Scientist: The binder covers a mostly helical face of a PIN domain protein from Cytophagaceae, where hydrophobic side chains lie among glutamates and lysines, next to a loop.

The target is: MNLTDVPARYYFDTSIFGGYYDDEFLFETNLIFEKVLSGKIICLYSEIIEEELKKAPSRVTKLFNTLNDNQKEKIHISEEILMLAHEYITEKVVGETSLYDCIHIAAATVHQADALISWNFKHIVNSNRIIGYNHINSQRGLIQITIKSPREIL

The starting binder, a two-helix minibinder, is: MKLKNLSKKERIKYLKRQIEDFYKLEDFFSKIAKSSNSESAKSLYEALKKMRKSIQREEKKEKKQ

Predicted complex (target, then binder):
Amino acid sequence: MNLTDVPARYYFDTSIFGGYYDDEFLFETNLIFEKVLSGKIICLYSEIIEEELKKAPSRVTKLFNTLNDNQKEKIHISEEILMLAHEYITEKVVGETSLYDCIHIAAATVHQADALISWNFKHIVNSNRIIGYNHINSQRGLIQITIKSPREIL
Amino acid sequence: MKLKNLSKKERIKYLKRQIEDFYKLEDFFSKIAKSSNSESAKSLYEALKKMRKSIQREEKKEKKQ
């Protein structure tokens, strides 16, 4: 007998790991990581997170490295991801979003994450910005990416 | 649906910041290409470089306007 209990594939931007050390976000961040540890969520991430983590406090890097290989799915950046991120920037749909944030959103979209989760309300979990990203995604025949905070996904 | 209402000065500042991010990622993939002898990382470096030059052309265009 074969129960298809496929874990959700959620893309984590770097801010999720920082939330573990922020009292405001700790409770919900902890609940998300409990779901990763129990196998209900696979943590999708792109290789650029390794570059971003170099500048983070060591405790954030240690948290990321605590996850086992079967709890994380590494996305290798592709030219398709870069092209989509570049289009987000050149169309100026979303204002002052960084290249790194655009790559996170592009990676989640191209790899068809079930959701991108983030604590970055300014640039990522922002309804006007989400409309802009998904407008471009639709024009390219890509999925509509779900972007939510942990509070919205739990 | 957010229409950008950035001034010319703000748009140029945004483009400069993007160019800086491109340089950082070019450096990241260049190091991977060398250390791992990776053709895919080299291809990504070249793609980033091309995209950065496109942004630099847009920056010059904004400065002329």
């Amino acid at each position: 007998m074969n129960l298809t209990d496929v874990p959700a594939r959620y893309y984590f931007d770097t801010s999720i790991f920082g939330g573990y050390y922020d009292d405001e976000f700790l409770f919900e961040t902890n609940l998300i990581f409990e779901k990763v540890l129990s196998g209900k969520i696979i943590c999708l991430y792109s290789e650029i997170i390794e570059e971003e983590l170099k500048k983070a406090p060591s405790r954030v890097t240690k948290l990321f490295n605590t996850l086992n290989d079967n709890q994380k799915e590494k996305i290798h950046i592709s030219e398709e991801i870069l092209m989509l991120a570049h289009e987000y920037i050149t169309e100026k749909v979303v204002g002052e979003t960084s290249l790194y944030d655009c790559i996170h959103i592009a990676a989640a979209t191209v790899h068809q994450a079930d959701a991108l989760i983030s604590w970055n309300f300014k640039h990522i979990v922002n309804s006007n910005r989400i409309i802009g990203y998904n407008h471009i995604n639709s024009q390219r025949g890509l999925i509509q990416i779900t972007i939510k905070s942990p509070r919205e996904i739990l | 649906m957010k229409l950008k209402n950035l001034s010319k000065k703000e748009r140029i500042k945004y483009l400069k910041r993007q160019i800086e991010d491109f340089y950082k990622l070019e450096d990241f993939f260049s190091k991977i290409a060398k250390s791992s002898n990776s053709e895919s990382a080299k291809s990504l470096y070249e793609a980033l470089k091309k995209m950065r030059k496109s942004i630099q052309r847009e920056e010059k265009k904004e400065k002329k306007q």

Colleague: All the structures and binding effects here come from computation, not measurement. Each design is compared with the reference, the best binder so far.

Scientist: Take E to Q at position 62, whose glutamate forms a salt bridge with target K92. How does binding shift, if at all?

Colleague: It isn't predicted to shift appreciably, so the reference stays. Both this bridge and one from binder E58 disappear, suggesting that pairing with K92 adds little.

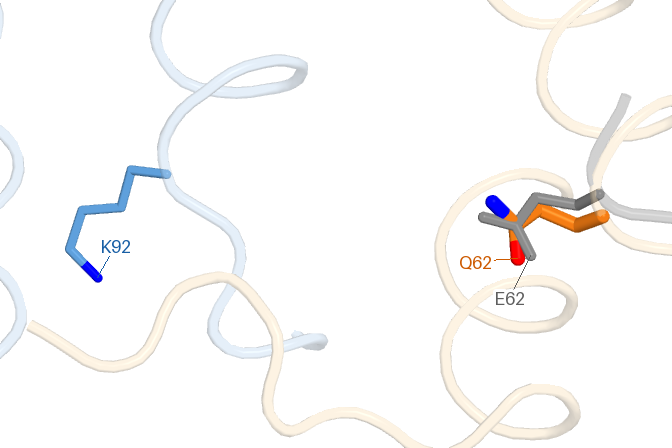
E to Q at position 62 near K92, with the old side chain gray, the new orange and target residues blue. The close-ups each come from a single predicted structure, whose polar contacts are dashed; a bond that most other predictions lack is treated as absent in the text.

Scientist: Next come D to E at position 21, F to Y at 22 and F to M at 28. D21 hydrogen-bonds to the target's L99 backbone, F22 contacts its I89 and L99, and F28 its E51. Does the binder hold on as well?

Colleague: No, its predicted hold is far weaker. No reliable pose emerges, and no single substitution can be blamed.

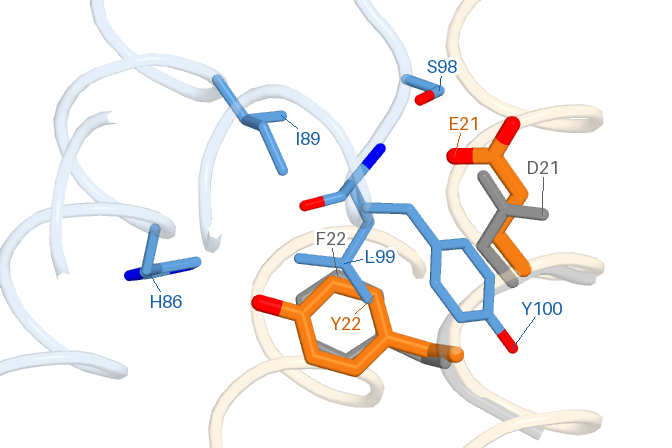
D to E at 21 and F to Y at 22, overlaid on the earlier pose near target L99 and Y100.

Scientist: Characterise S to K at position 40, M to L at 51 and E to L at 59. Only M51 has steady contacts, with target L82, M83 and H86.

Colleague: Improved predicted binding, making this the reference. L51 keeps L82 and H86, K40 grazes target H76 and I77, and L59 makes no steady contact. Binder Y14 and S54 gain hydrogen bonds to the target's I89 backbone and H86, respectively. The helices may seat better, though the credit can't be divided.

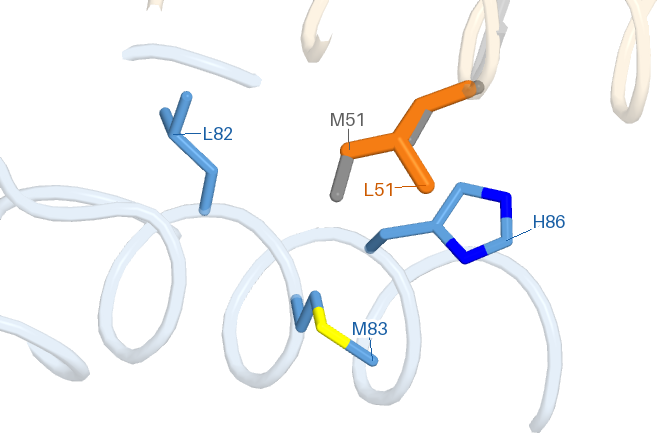
M to L at 51 beside target L82, M83 and H86.

Scientist: Would M to Y at position 1, K to L at 2, S to L at 43 and A to I at 47 compromise the hold? M1 brushes target V93, K2 has no steady partner, S43 grazes target E79 and A47 rests against it.

Colleague: Yes, severely, by prediction, leaving no dependable pose. Larger hydrophobic groups may crowd the charged E79.

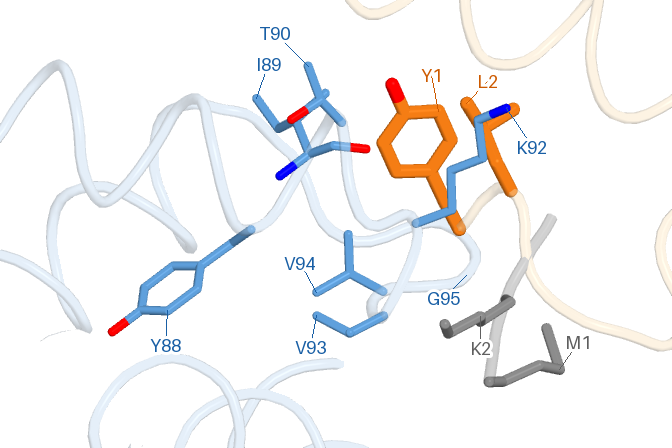
M to Y at 1 and K to L at 2, overlaid on the earlier pose near target K92 and V93.

Scientist: How does binding shift with M to F at position 1, R to I at 17, Q to R at 18 and K to M at 24? M1 brushes target V93, R17 and Q18 hydrogen-bond to target backbone at E96, T97 and L99, and K24 sits near target K55.

Colleague: The prediction shifts sharply downward, with no clear placement. Disturbing those backbone bonds could contribute.

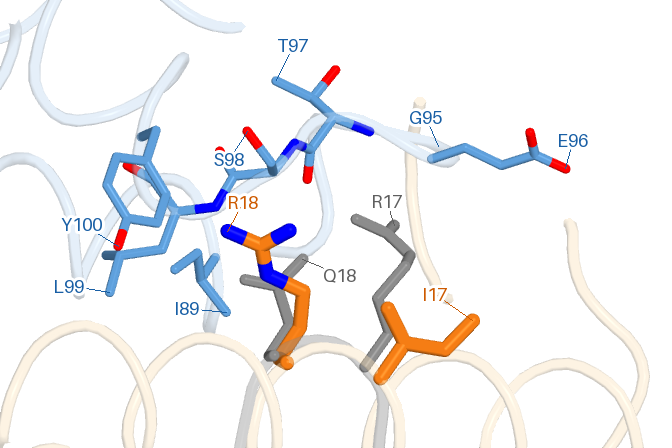
Q to R at 18 and R to I at 17, overlaid on the earlier pose near target E96, T97 and L99.

Scientist: Does it hold as well with M to D at position 1, K to L at 40 and I to Y at 55? On the target, M1 grazes V93, K40 grazes H76 and I77, and I55 contacts H86.

Colleague: No, it is expected to hold far less well. The binder repositions, with L40 against target E47, I48 and E51, Y55 against M83, and D1 free. Tyrosine may be too bulky for the original seat.

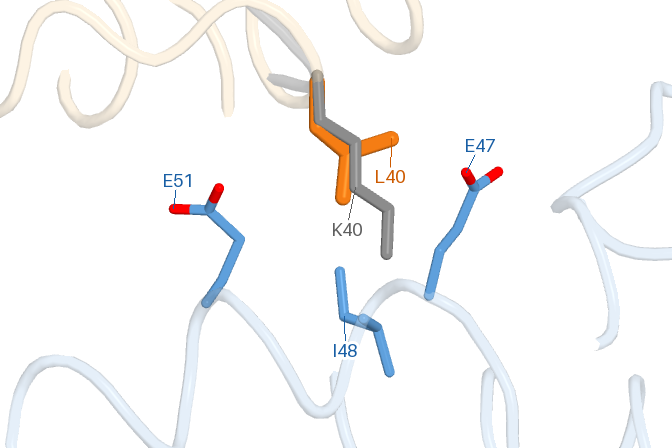
K to L at 40 near target E47, I48 and E51, with the old binder overlaid on the new pose.

Scientist: Characterise L to W at position 3, R to K at 17, K to Y at 24 and L to E at 25. L3 touches target K92, R17 bonds to the E96 backbone, K24 neighbours K55, and L25 lies against I48 and Y100.

Colleague: Greatly impaired predicted binding, without a credible pose. Pressing a charge against hydrophobic I48 and Y100 is one plausible cost.

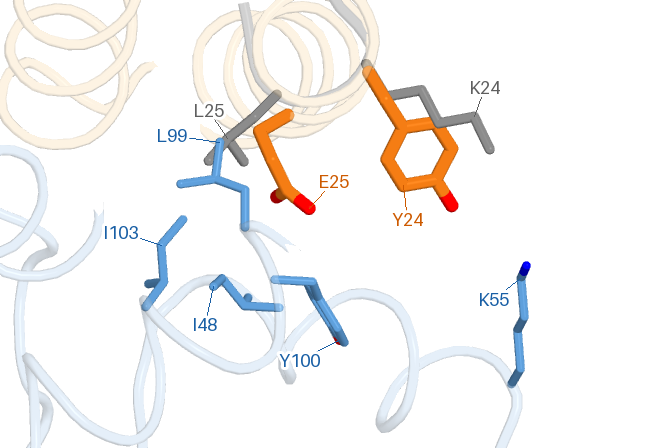
L to E at 25 and K to Y at 24 near target I48, K55 and Y100.

Scientist: Would F to Y at position 22 alone compromise the hold? The phenylalanine rests on target L99.

Colleague: Yes, the modelled hold drops steeply and the pose becomes uncertain. The added hydroxyl may be hard to accommodate in this reference, though the contacts don't show why.

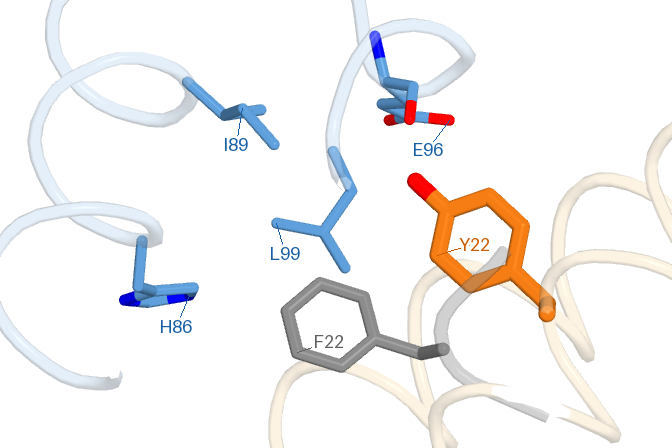
F to Y at 22 near target H86, I89 and L99.

Scientist: How does binding shift with D to L at position 21, F to I at 29, K to I at 40 and E to L at 58? On the target, D21 bonds to the L99 backbone, F29 contacts E47 and I77, K40 grazes H76 and I77, and E58 pairs with K92.

Colleague: Far downward, in the prediction. The pose changes, putting L21 on target H86 and I89 and I29 on I77 and L82, while I40 and L58 lack steady contacts. Leucine cannot replace aspartate's side-chain hydrogen bond, which may matter.

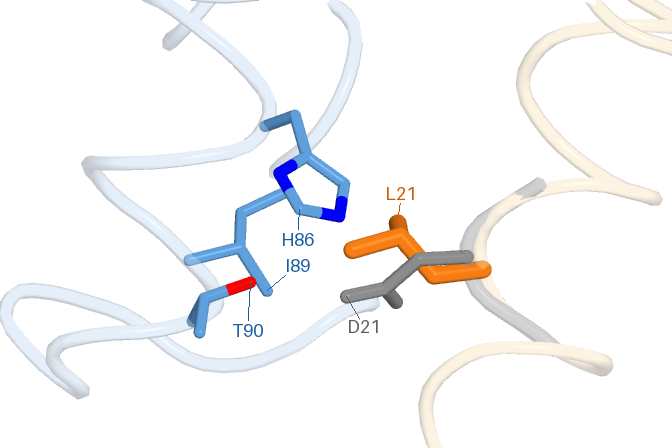
D to L at 21 near target H86 and I89, with the old binder overlaid on the new pose.

Scientist: Does it still hold with Y to L at position 14, F to L at 29 and L to I at 48? Y14 bonds to the target's I89 backbone, F29 contacts its E47 and I77, and L48 its L82.

Colleague: No, the computed hold is much poorer, with no settled pose. All three remain hydrophobic, so shape or the lost hydroxyl may be responsible.

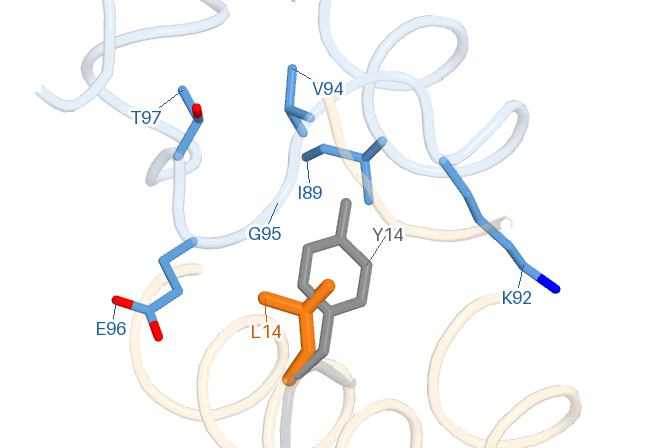
Y to L at 14, overlaid on the earlier pose near target I89, V94 and G95.

Scientist: Characterise L to T at position 44, where leucine lies against target I77 and S78.

Colleague: Improved predicted binding, and a new reference. T44 still touches I77 and now hydrogen-bonds to its backbone, while binder F29 gains target I48 and K40 settles against H76. A small polar side chain seems to suit this accessible backbone.

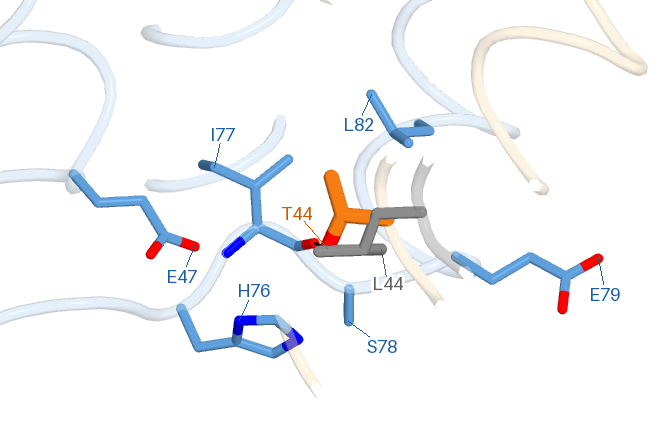
L to T at 44 beside target H76, I77 and S78.

Scientist: Would F to S at position 28 compromise the hold? The ring lies on target E51.

Colleague: Yes, the predicted loss is large, even though S28 hydrogen-bonds to E51. That bond probably cannot repay the loss of a broad nonpolar surface.

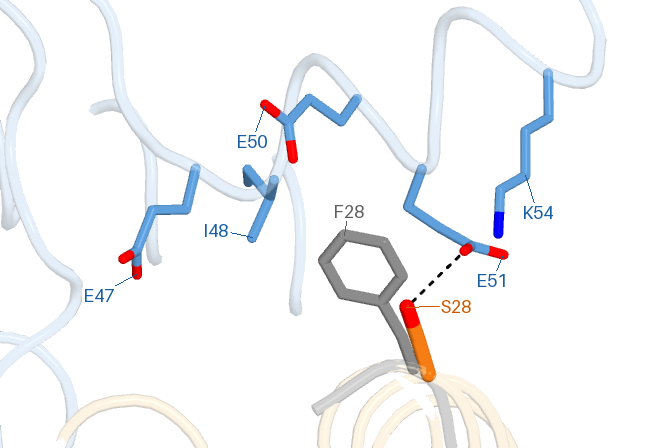
F to S at 28 near target I48 and E51.

Scientist: How does binding shift with R to Q at position 11, whose positive charge sits near target K92?

Colleague: No real shift is predicted, and the reference stands. Q11 touches K92 without the like charge, so that repulsion was probably minor.

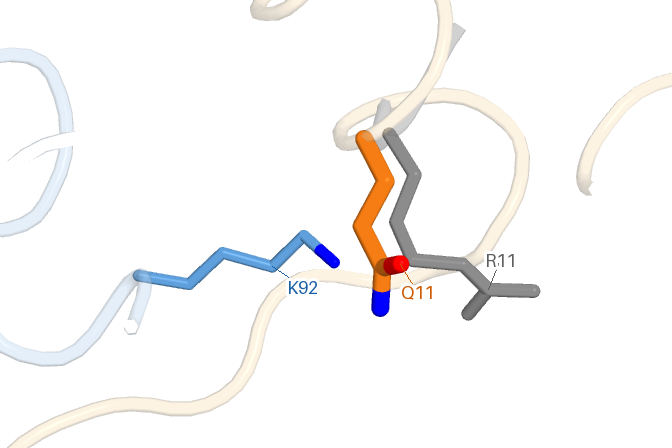
R to Q at 11 beside target K92.

Scientist: Does it hold as well with L to F at position 3, R to L at 11, Y to P at 14 and L to R at 48? L3 has no steady partner, R11 neighbours target K92, Y14 contacts I89 and G95, and L48 contacts L82.

Colleague: No, the predicted hold is far worse and no pose is trustworthy. Proline may disrupt the first helix, and arginine is a poor partner for L82.

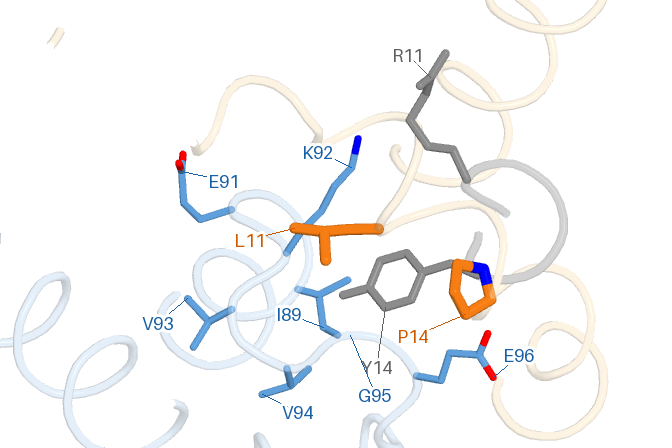
Y to P at 14 and R to L at 11, overlaid on the earlier pose near target I89, K92 and G95.

Scientist: Characterise R to N at position 17, Q to T at 18, D to E at 21 and F to Y at 22. On the target, R17 grazes E96, Q18 bonds to the T97 backbone, D21 bonds to the L99 backbone, and F22 contacts L99.

Colleague: Essentially unchanged predicted binding, so these aren't kept. N17 loses contact, and T18 and Y14 lose their backbone bonds. E21 keeps its bond, and Y22 gains one to target H86, perhaps compensating. Evidently tyrosine's effect at 22 depends on the surrounding sequence.

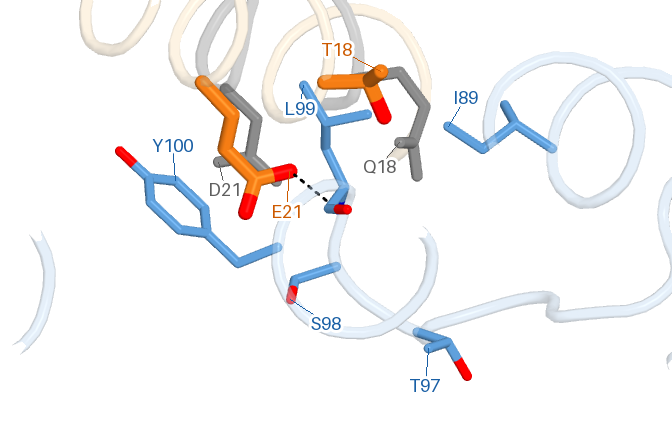
D to E at 21 and Q to T at 18 near target I89, L99 and Y100.

Scientist: Would L to Y at position 3, R to K at 17, F to D at 29 and L to R at 48 compromise the hold? L3 is free, R17 grazes target E96, F29 contacts E47, I48 and I77, and L48 contacts L82.

Colleague: Yes, heavily, according to the prediction, with no convincing pose. Charges at 29 and 48 would probably spoil the hydrophobic packing.

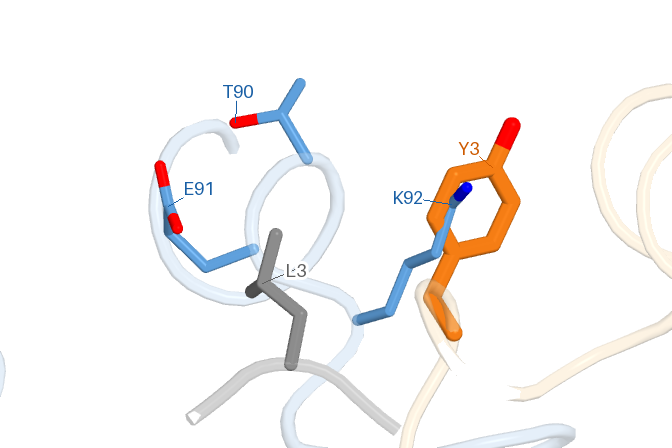
L to Y at 3, overlaid on the earlier pose near target T90, E91 and K92.

Scientist: How does binding shift with F to Y at position 22, F to M at 28, I to K at 32 and S to E at 36? F22 contacts target L99 and F28 target E51, while I32 and S36 have no steady partners.

Colleague: Upward, by prediction, and this becomes the reference. Y22 bonds to target H86, and M28 contacts I48 and E51. K32 forms salt bridges with target E50 and E51, and E36 with K54, though both also approach like charges. Extending the interface across this charged patch may help, but no substitution is isolated.

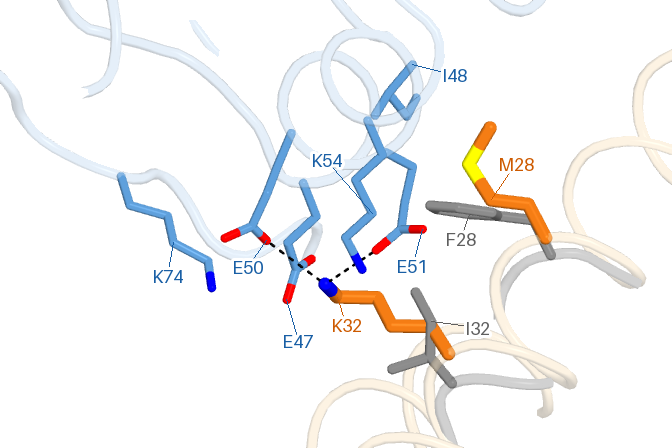
I to K at 32 and F to M at 28 near target I48, E50 and E51.

Scientist: Does it still hold with L to V at position 3, E to P at 36, K to E at 40 and I to M at 55? On the target, L3 grazes K92, E36 pairs with K54, K40 contacts H76 and I55 contacts H86.

Colleague: Yes, about as well in the prediction, so the reference stays. V3 remains peripheral, P36 loses the bridge, E40 keeps H76, and M55 adds target I89. The bridge may be dispensable, or its loss offset.

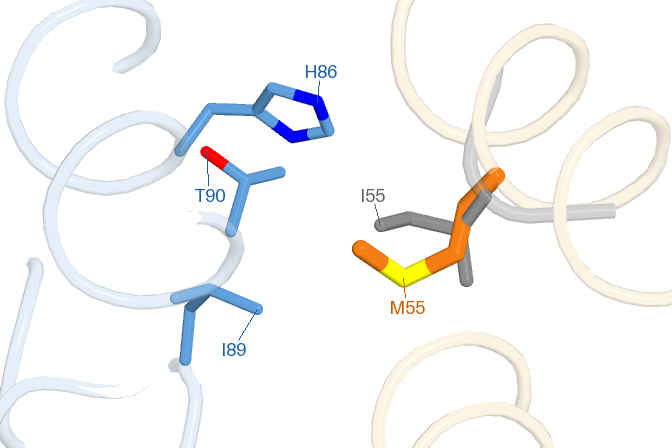
I to M at 55 beside target H86 and I89.

Scientist: Which design is best overall?

Colleague: The one carrying Y22, M28, K32, E36, K40, T44, L51 and L59, predicted to bind far better than the start, with a confidently modelled interface.

Its sequence is: MKLKNLSKKERIKYLKRQIEDYYKLEDMFSKKAKSENSEKAKSTYEALKKLRKSIQRELKKEKKQ

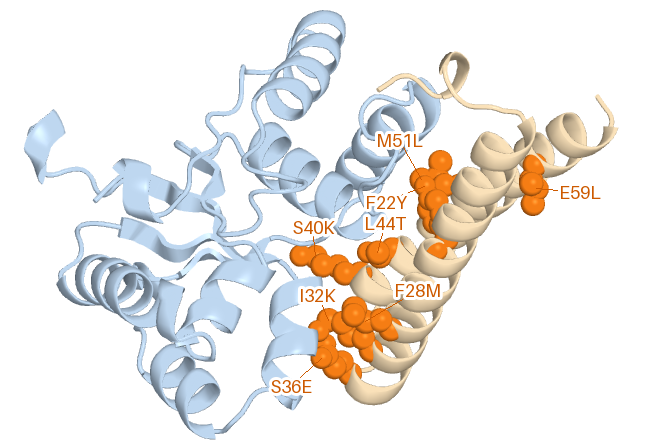
The final complex, target pale blue and binder pale orange, with side chains changed from the start as orange spheres.

Scientist: What does this target want from a binder?

Colleague: The predictions favor hydrophobic side chains at binder positions 25, 29, 48, 51 and 55, covering target I48, I77, L82, H86, L99 and Y100, and a sizeable nonpolar one at 28. They favor hydrogen bonds to target backbone from Y14, an acidic residue at 21 and especially threonine at 44. Lysine at 32 appears to suit target E50 and E51, while tyrosine at 22 can reach H86 only in some sequences. Charge pairing with target K92 seems to matter little. They disfavor serine at 28 and, on evidence from combined substitutions only, proline at 14, extra bulk at 43 and 47, and charges at 25, 29 or 48.